Student: The target is a lipocalin-like domain-containing protein from Alphaproteobacteria.

Target sequence: MSVLGKWRIVELPGYEDDYADMVEPAYILFEKGRGEFAFGCVTGAFAGGAGHGSDRAAIAFDWNGNDELDPVCGFGSAELQADGSLRGEIRVHRGDEIRFIARRWPTFSTPC

Starting minibinder: SLAKKIKEIIEEAIEKLERLEDRFEEKLQEYLEEFVEGGGSEEAARKFVRNVRNLTAKYKIVKEAKINVYLRKIEAAIEEFLKENGLSPN

In silico complex, binder last:
């Protein structure tokens, strides 16, 4: 219904299967007035964002963070899909556009 | 061949770890320059220590993650080779 909450990033198209979770389980979090994400060696945070559509089914934001040891910033967006998944992108300033696919954060740990 | 696969993994790992170390050294030099430009004051020294501590913490996390990725790749290559040659117990 809404993008608010924690999302498990399950895929980064074009990246190796183990990249997203190499440091920690990959995620993006949307809260009122803030958000954050981590995947691979990239982390980011943002203060708020511009919601789109009724019920905030889409969002766009400017973020700051790090890629490994380097401070980076950029633009991001996400949109809730009909199947309940979240699709979006993290665009690194002067860098790549990183697409992602996410599901609501599970209430139980996934077996490894 | 297995040796070729492992060699390629190790060569990539060495390259990525060398680049990470170079970035660490560059950032450390940047903080040192900022400290010198701050006149060596107590405030500049506290900022330097904080920045180096934060940098070192990130470096350790990233380095360990990279090493673990390549170790798993090597293990997977060995397991695949053993299966293909009928040497895996399972």
């Amino acid at each position: 219904m809404s993008v608010l909450g924690k999302w498990r990033i399950v895929e980064l198209p074009g990246y190796e299967d183990d990249y997203a979770d190499m440091v920690e389980p990959a995620y993006i979090l949307f809260e009122k007035g803030r958000g954050e994400f981590a995947f691979g060696c990239v982390t980011g945070a943002f203060a708020g964002g511009a919601g789109h559509g009724s019920d905030r089914a889409a969002i766009a934001f400017d973020w700051n963070g790090n890629d490994e040891l380097d401070p980076v910033c950029g633009f991001g967006s996400a949109e809730l899909q009909a199947d309940g998944s979240l699709r979006g992108e993290i665009r690194v300033h002067r860098g790549d556009e990183i697409r992602f696919i996410a599901r609501r954060w599970p209430t139980f740990s996934t077996p490894c | 061949s297995l040796a070729k696969k492992i060699k390629e993994i190790i060569e990539e790992a060495i390259e990525k770890l060398e680049r990470l170390e170079d970035r660490f050294e560059e950032k450390l030099q940047e903080y040192l320059e900022e400290f010198v430009e701050g006149g060596g004051s107590e405030e500049a020294a506290r900022k330097f220590v904080r920045n180096v501590r934060n940098l070192t913490a990130k470096y350790k996390i990233v380095k360990e993650a990279k090493i673990n990725v390549y170790l798993r790749k090597i293990e997977a290559a060995i397991e695949e080779f053993l299966k293909e040659n009928g040497l895996s117990p399972n």

Every structure and binding outcome discussed here is computed, not measured.

What does the binder mutation K66Y do in the first trial?

Tutor: Predicted binding is improved, making this the parent sequence. Lysine forms a salt bridge with target E68, whereas tyrosine hydrogen-bonds to it and lies against target M22, C41 and E68. Binder K16 picks up a salt bridge to E68, so the ring seems to add packing without leaving that charge unpaired.

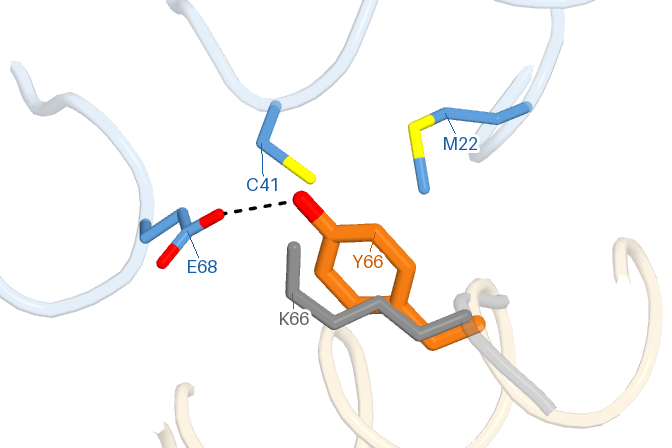
K66Y, with the old side chain in gray, the new one in orange and target M22, C41 and E68 in blue. Here and below, any dashes link polar atoms that lie close in one sampled model; the discussion ignores those that don't recur across predictions.

Student: What about Y66L?

Tutor: It ranks far lower, with no reliable binding pose. Leucine cannot hydrogen-bond to target E68 and probably fits against M22 and C41 less well than the ring. Hydrophobicity alone appears insufficient.

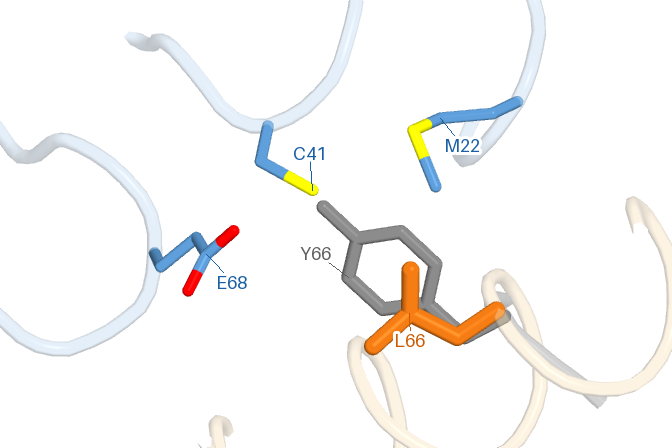
Y66L beside target M22, C41 and E68.

Student: And V62K with Y66F?

Tutor: Predicted binding is greatly reduced, and the binder's placement becomes uncertain. Phenylalanine lacks the hydroxyl that bonds to target E68, while a long, charged lysine replaces the compact valine touching that same residue. Either mutation could be responsible.

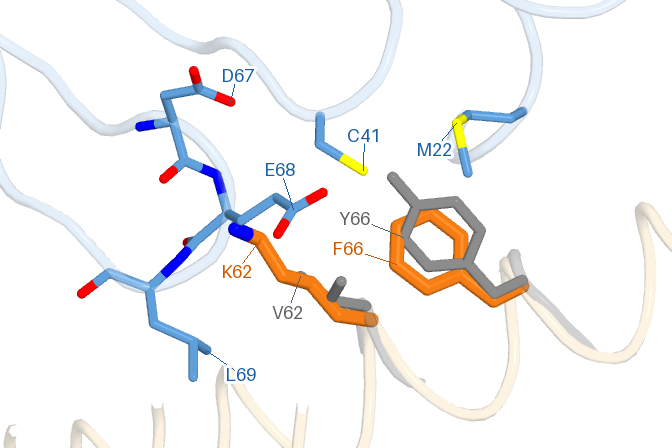
V62K and Y66F, laid onto the parent's pose, near target M22, C41, E68 and L69.

Student: How does V62R with Y66V fare?

Tutor: By the model, it is much less likely to bind, and no convincing complex forms. Arginine may crowd target E68, and valine offers neither tyrosine's reach nor its hydrogen bond.

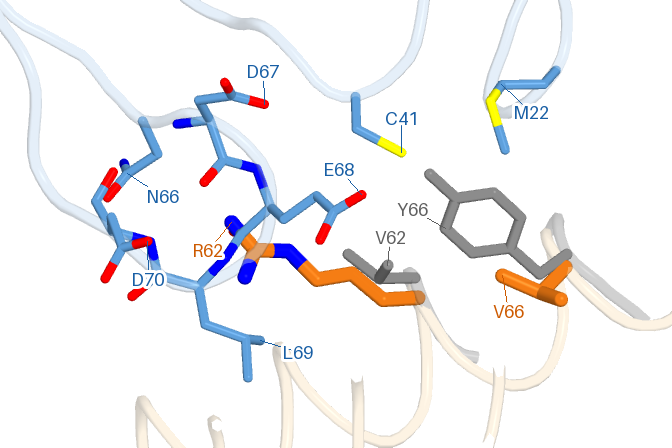
V62R and Y66V, laid onto the parent's pose, near target M22, C41, E68 and L69.

Student: Suppose Y66V comes with K58Y.

Tutor: This also ranks far lower, without a dependable pose. In the parent sequence, K58 hydrogen-bonds to target N66 and rests against target L69. Removing binder Y66 might explain the drop by itself, so the trial says little about K58Y.

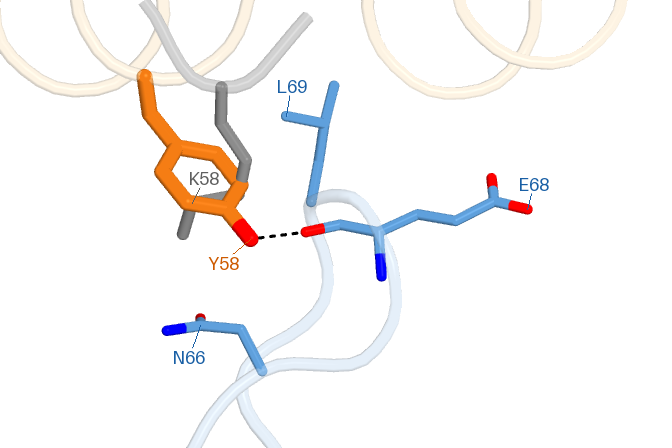
K58Y beside target N66, E68 and L69.

Student: What happens with K16R and K58A?

Tutor: Predicted binding is reduced. Arginine keeps the positive charge but not the salt bridge to target E68. Alanine loses the hydrogen bond to target N66 and only grazes E68 and L69. Both losses plausibly contribute.

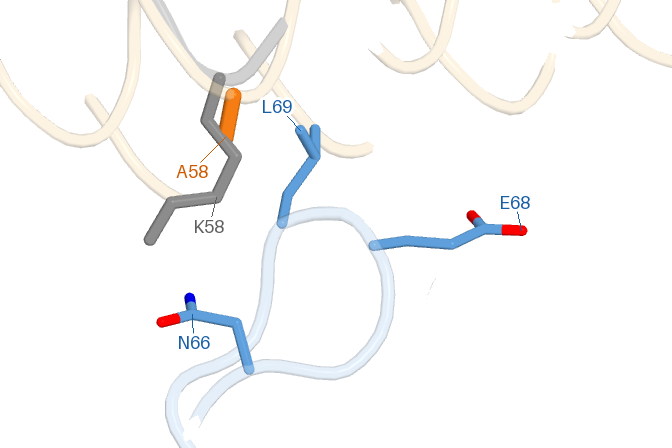
K58A beside target N66, E68 and L69.

Student: And A65M alone?

Tutor: It ranks much lower, and the model cannot place the binder with confidence. A65 sits against target M22 and V23, where there is probably room for a methyl group but not for methionine.

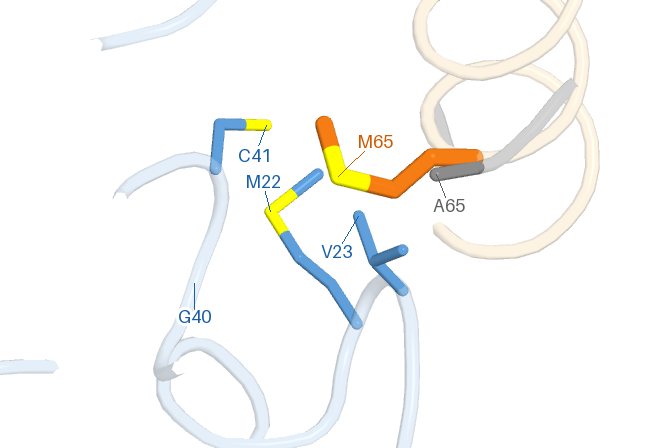
A65M, laid onto the parent's pose, near target M22, V23, G40 and C41.

Student: What do K16N and I61Y do?

Tutor: They sharply reduce predicted binding. Binder position 16 loses its salt bridge to target E68, and position 61 its faint contact with target V23. Binder A65 also leaves V23, and binder E12 approaches the like-charged target E16. New contacts from binder R19 to target E68 and binder K27 to target L69 apparently cannot compensate.

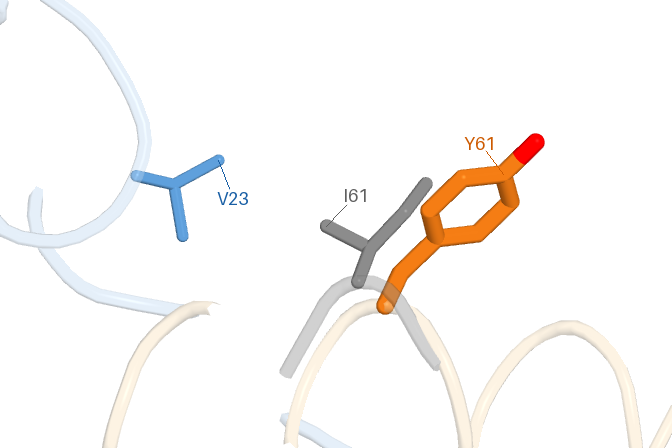
I61Y beside target V23.

Student: How about F24V with Y59L?

Tutor: The model finds binding far less likely and gives no trustworthy pose. Binder Y59 presses against target L69, which binder F24 just brushes. Shrinking both rings may loosen the pocket around that leucine, or the packing between the binder's helices.

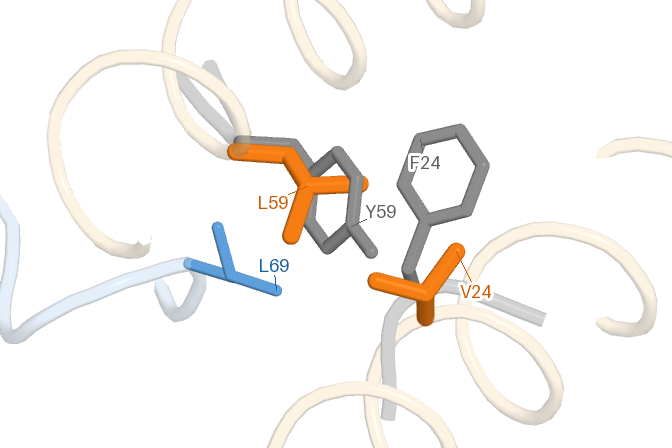
F24V and Y59L around target L69.

Student: And K16L with A65M?

Tutor: The pair ranks far lower, again with uncertain placement. Leucine cannot form the salt bridge to target E68, but A65M alone already causes a large drop, so the cost of K16L is unknown.

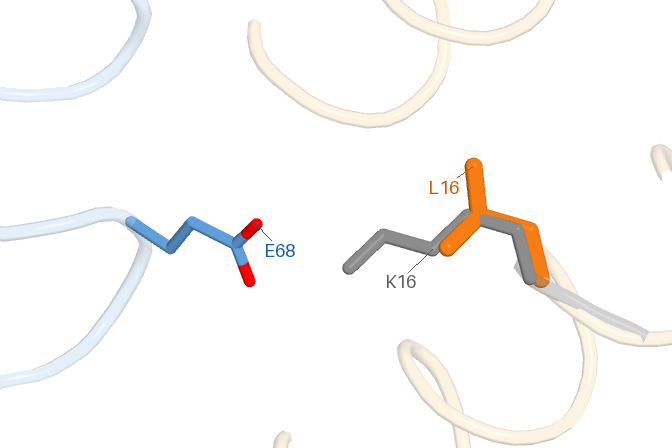
K16L, laid onto the parent's pose, beside target E68.

Student: What comes of R23W with R72K?

Tutor: Predicted binding falls steeply, and the binder sits differently. R23 lies against target L69 and forms a salt bridge with D70, whereas tryptophan contacts target Y15 and E16. Binder position 72 loses its light touch on target D18 and M22. Losing R23 looks the likelier cause, though the trial does not isolate it.

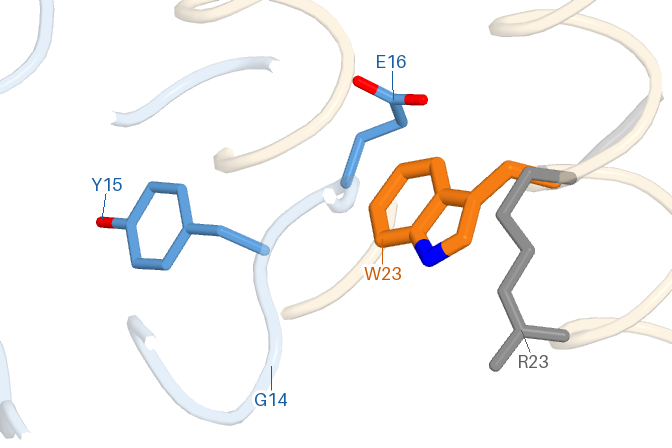
R23W, with the old binder laid onto the new pose, near target G14, Y15 and E16.

Student: What about K27L with V69F?

Tutor: This ranks higher and becomes the parent sequence. At binder position 69, valine reaches only target M22, while phenylalanine also covers D18 and Y19. Binder L27 settles against target L69, which lysine only skims, and binder K58 gains a hydrogen bond to that residue's backbone. Broader nonpolar packing probably helps, through either mutation or both.

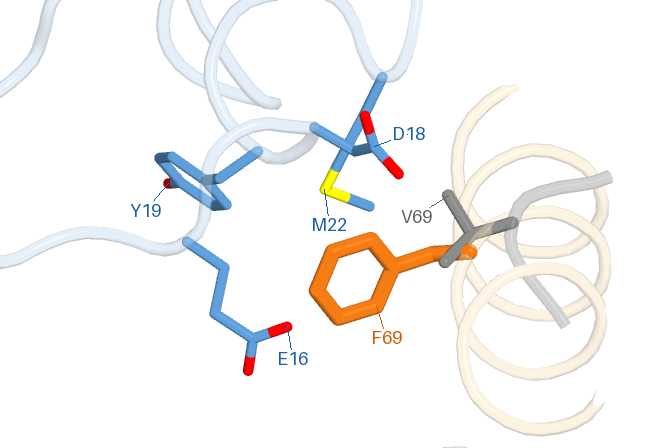
V69F beside target E16, D18, Y19 and M22.

Student: And G38N with A76K?

Tutor: Predicted binding is improved, and both mutations join the parent sequence. Binder K76 forms a salt bridge with target D18, where alanine has no lasting contact. Position 38 stays off the interface, so the added charge beside this acidic loop is the likelier explanation.

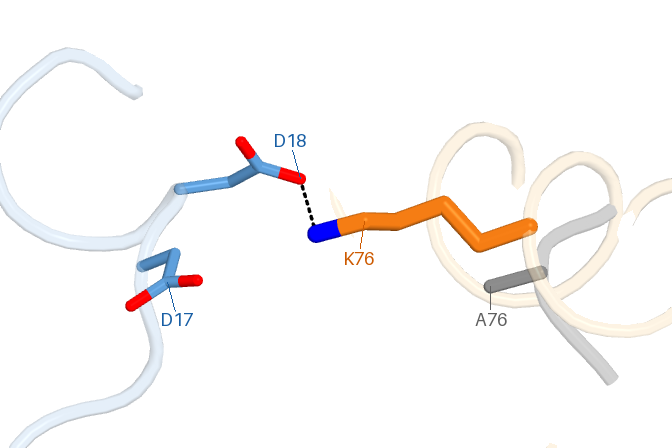
A76K beside target D17 and D18.

Student: How do L55W and R72H compare?

Tutor: They rank lower. Tryptophan contacts target L69 just as leucine does, gaining no new partner. Histidine trades arginine's salt bridge with target D18 for a hydrogen bond and packing, and binder F69 loses contact with target E16. Weaker charge pairing or the extra bulk could explain it.

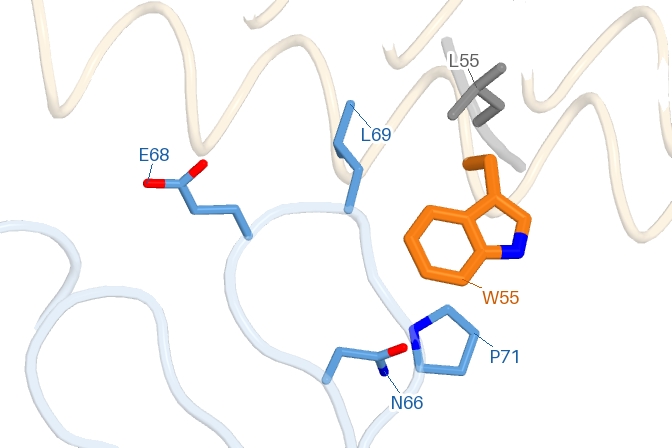
L55W near target N66, E68, L69 and P71.

Student: What does K63T with I74V do?

Tutor: Predicted binding is essentially unchanged, and the parent sequence stays. Neither position engages the target steadily, before or after. Contacts shift elsewhere, with binder L20 moving from target L69 to E68, for example, to no evident net effect.

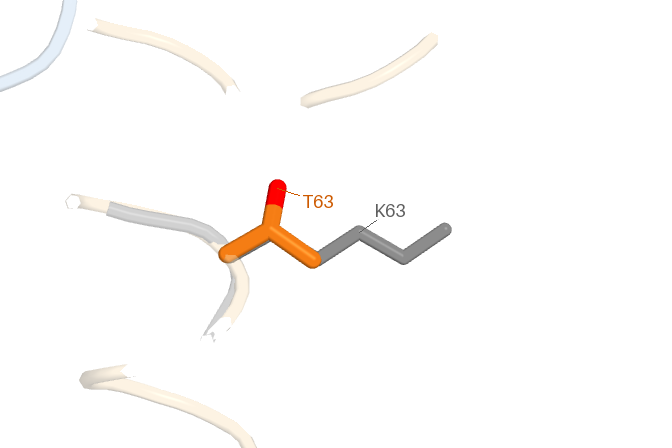
K63T, with no target residue close enough to be drawn.

Student: And F69H with K73Y?

Tutor: By the model, this is less likely to bind. Histidine keeps contact with target M22 but loses E16, D18 and Y19. Tyrosine still lies against target E16, with a hydrogen bond replacing lysine's salt bridge. Reduced packing and lost charge may both matter, even though binder E12 no longer sits near target E16.

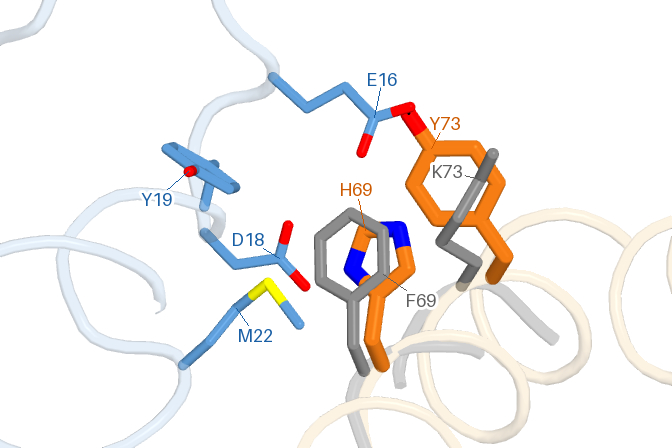
F69H and K73Y near target E16, D18, Y19 and M22.

Student: What about L20K with Y66L?

Tutor: It ranks far lower, and no credible pose emerges. L20K puts a charge where leucine meets target L69, and Y66L removes the ring and its hydrogen bond to target E68. Since Y66L alone is so damaging in an earlier parent, L20K cannot be judged separately.

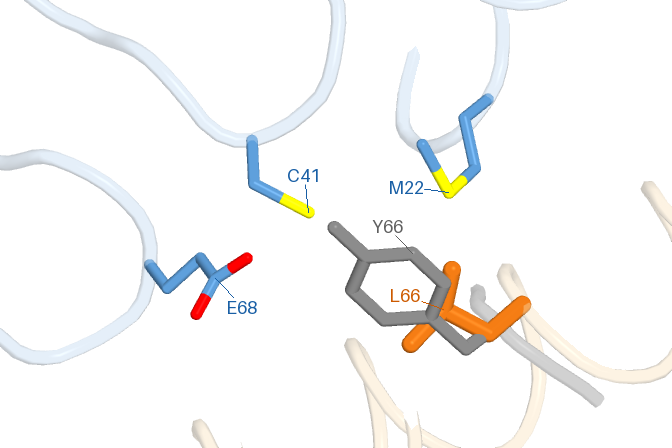
Y66L beside target M22, C41 and E68.

Student: Which design ranks highest overall?

Tutor: The one carrying K27L, G38N, K66Y, V69F and A76K. It ranks far above the start, and its interface is predicted with confidence.

Final sequence: SLAKKIKEIIEEAIEKLERLEDRFEELLQEYLEEFVENGGSEEAARKFVRNVRNLTAKYKIVKEAYINFYLRKIEKAIEEFLKENGLSPN

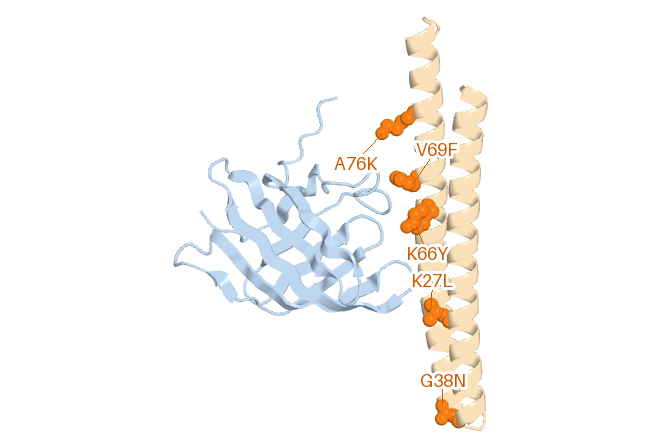
The final complex, with the target in pale blue, the binder in pale orange and side chains that differ from the start as orange spheres.

Student: So what does this target want from a binder?

Tutor: The predictions favor tyrosine at binder position 66, packing against target M22 and C41 and hydrogen-bonding to E68, beside a small alanine at 65. Single mutations support these two choices, while the rest is inferred from paired mutations and contacts.

The favored binder surrounds target L69 with L20, L27, L55 and Y59, keeps a compact V62 against target E68, and spreads F69 over target Y19 and M22. Positive side chains meet the target's acidic ones: binder K16 pairs with E68, R23 with D70, K73 with E16, and R72 and K76 with D18.

The predictions argue against bulk at binder position 65 and aliphatic replacements at 66. More tentatively, they disfavor long, charged residues at 62, smaller side chains around target L69, and giving up the salt bridges of that favored binder.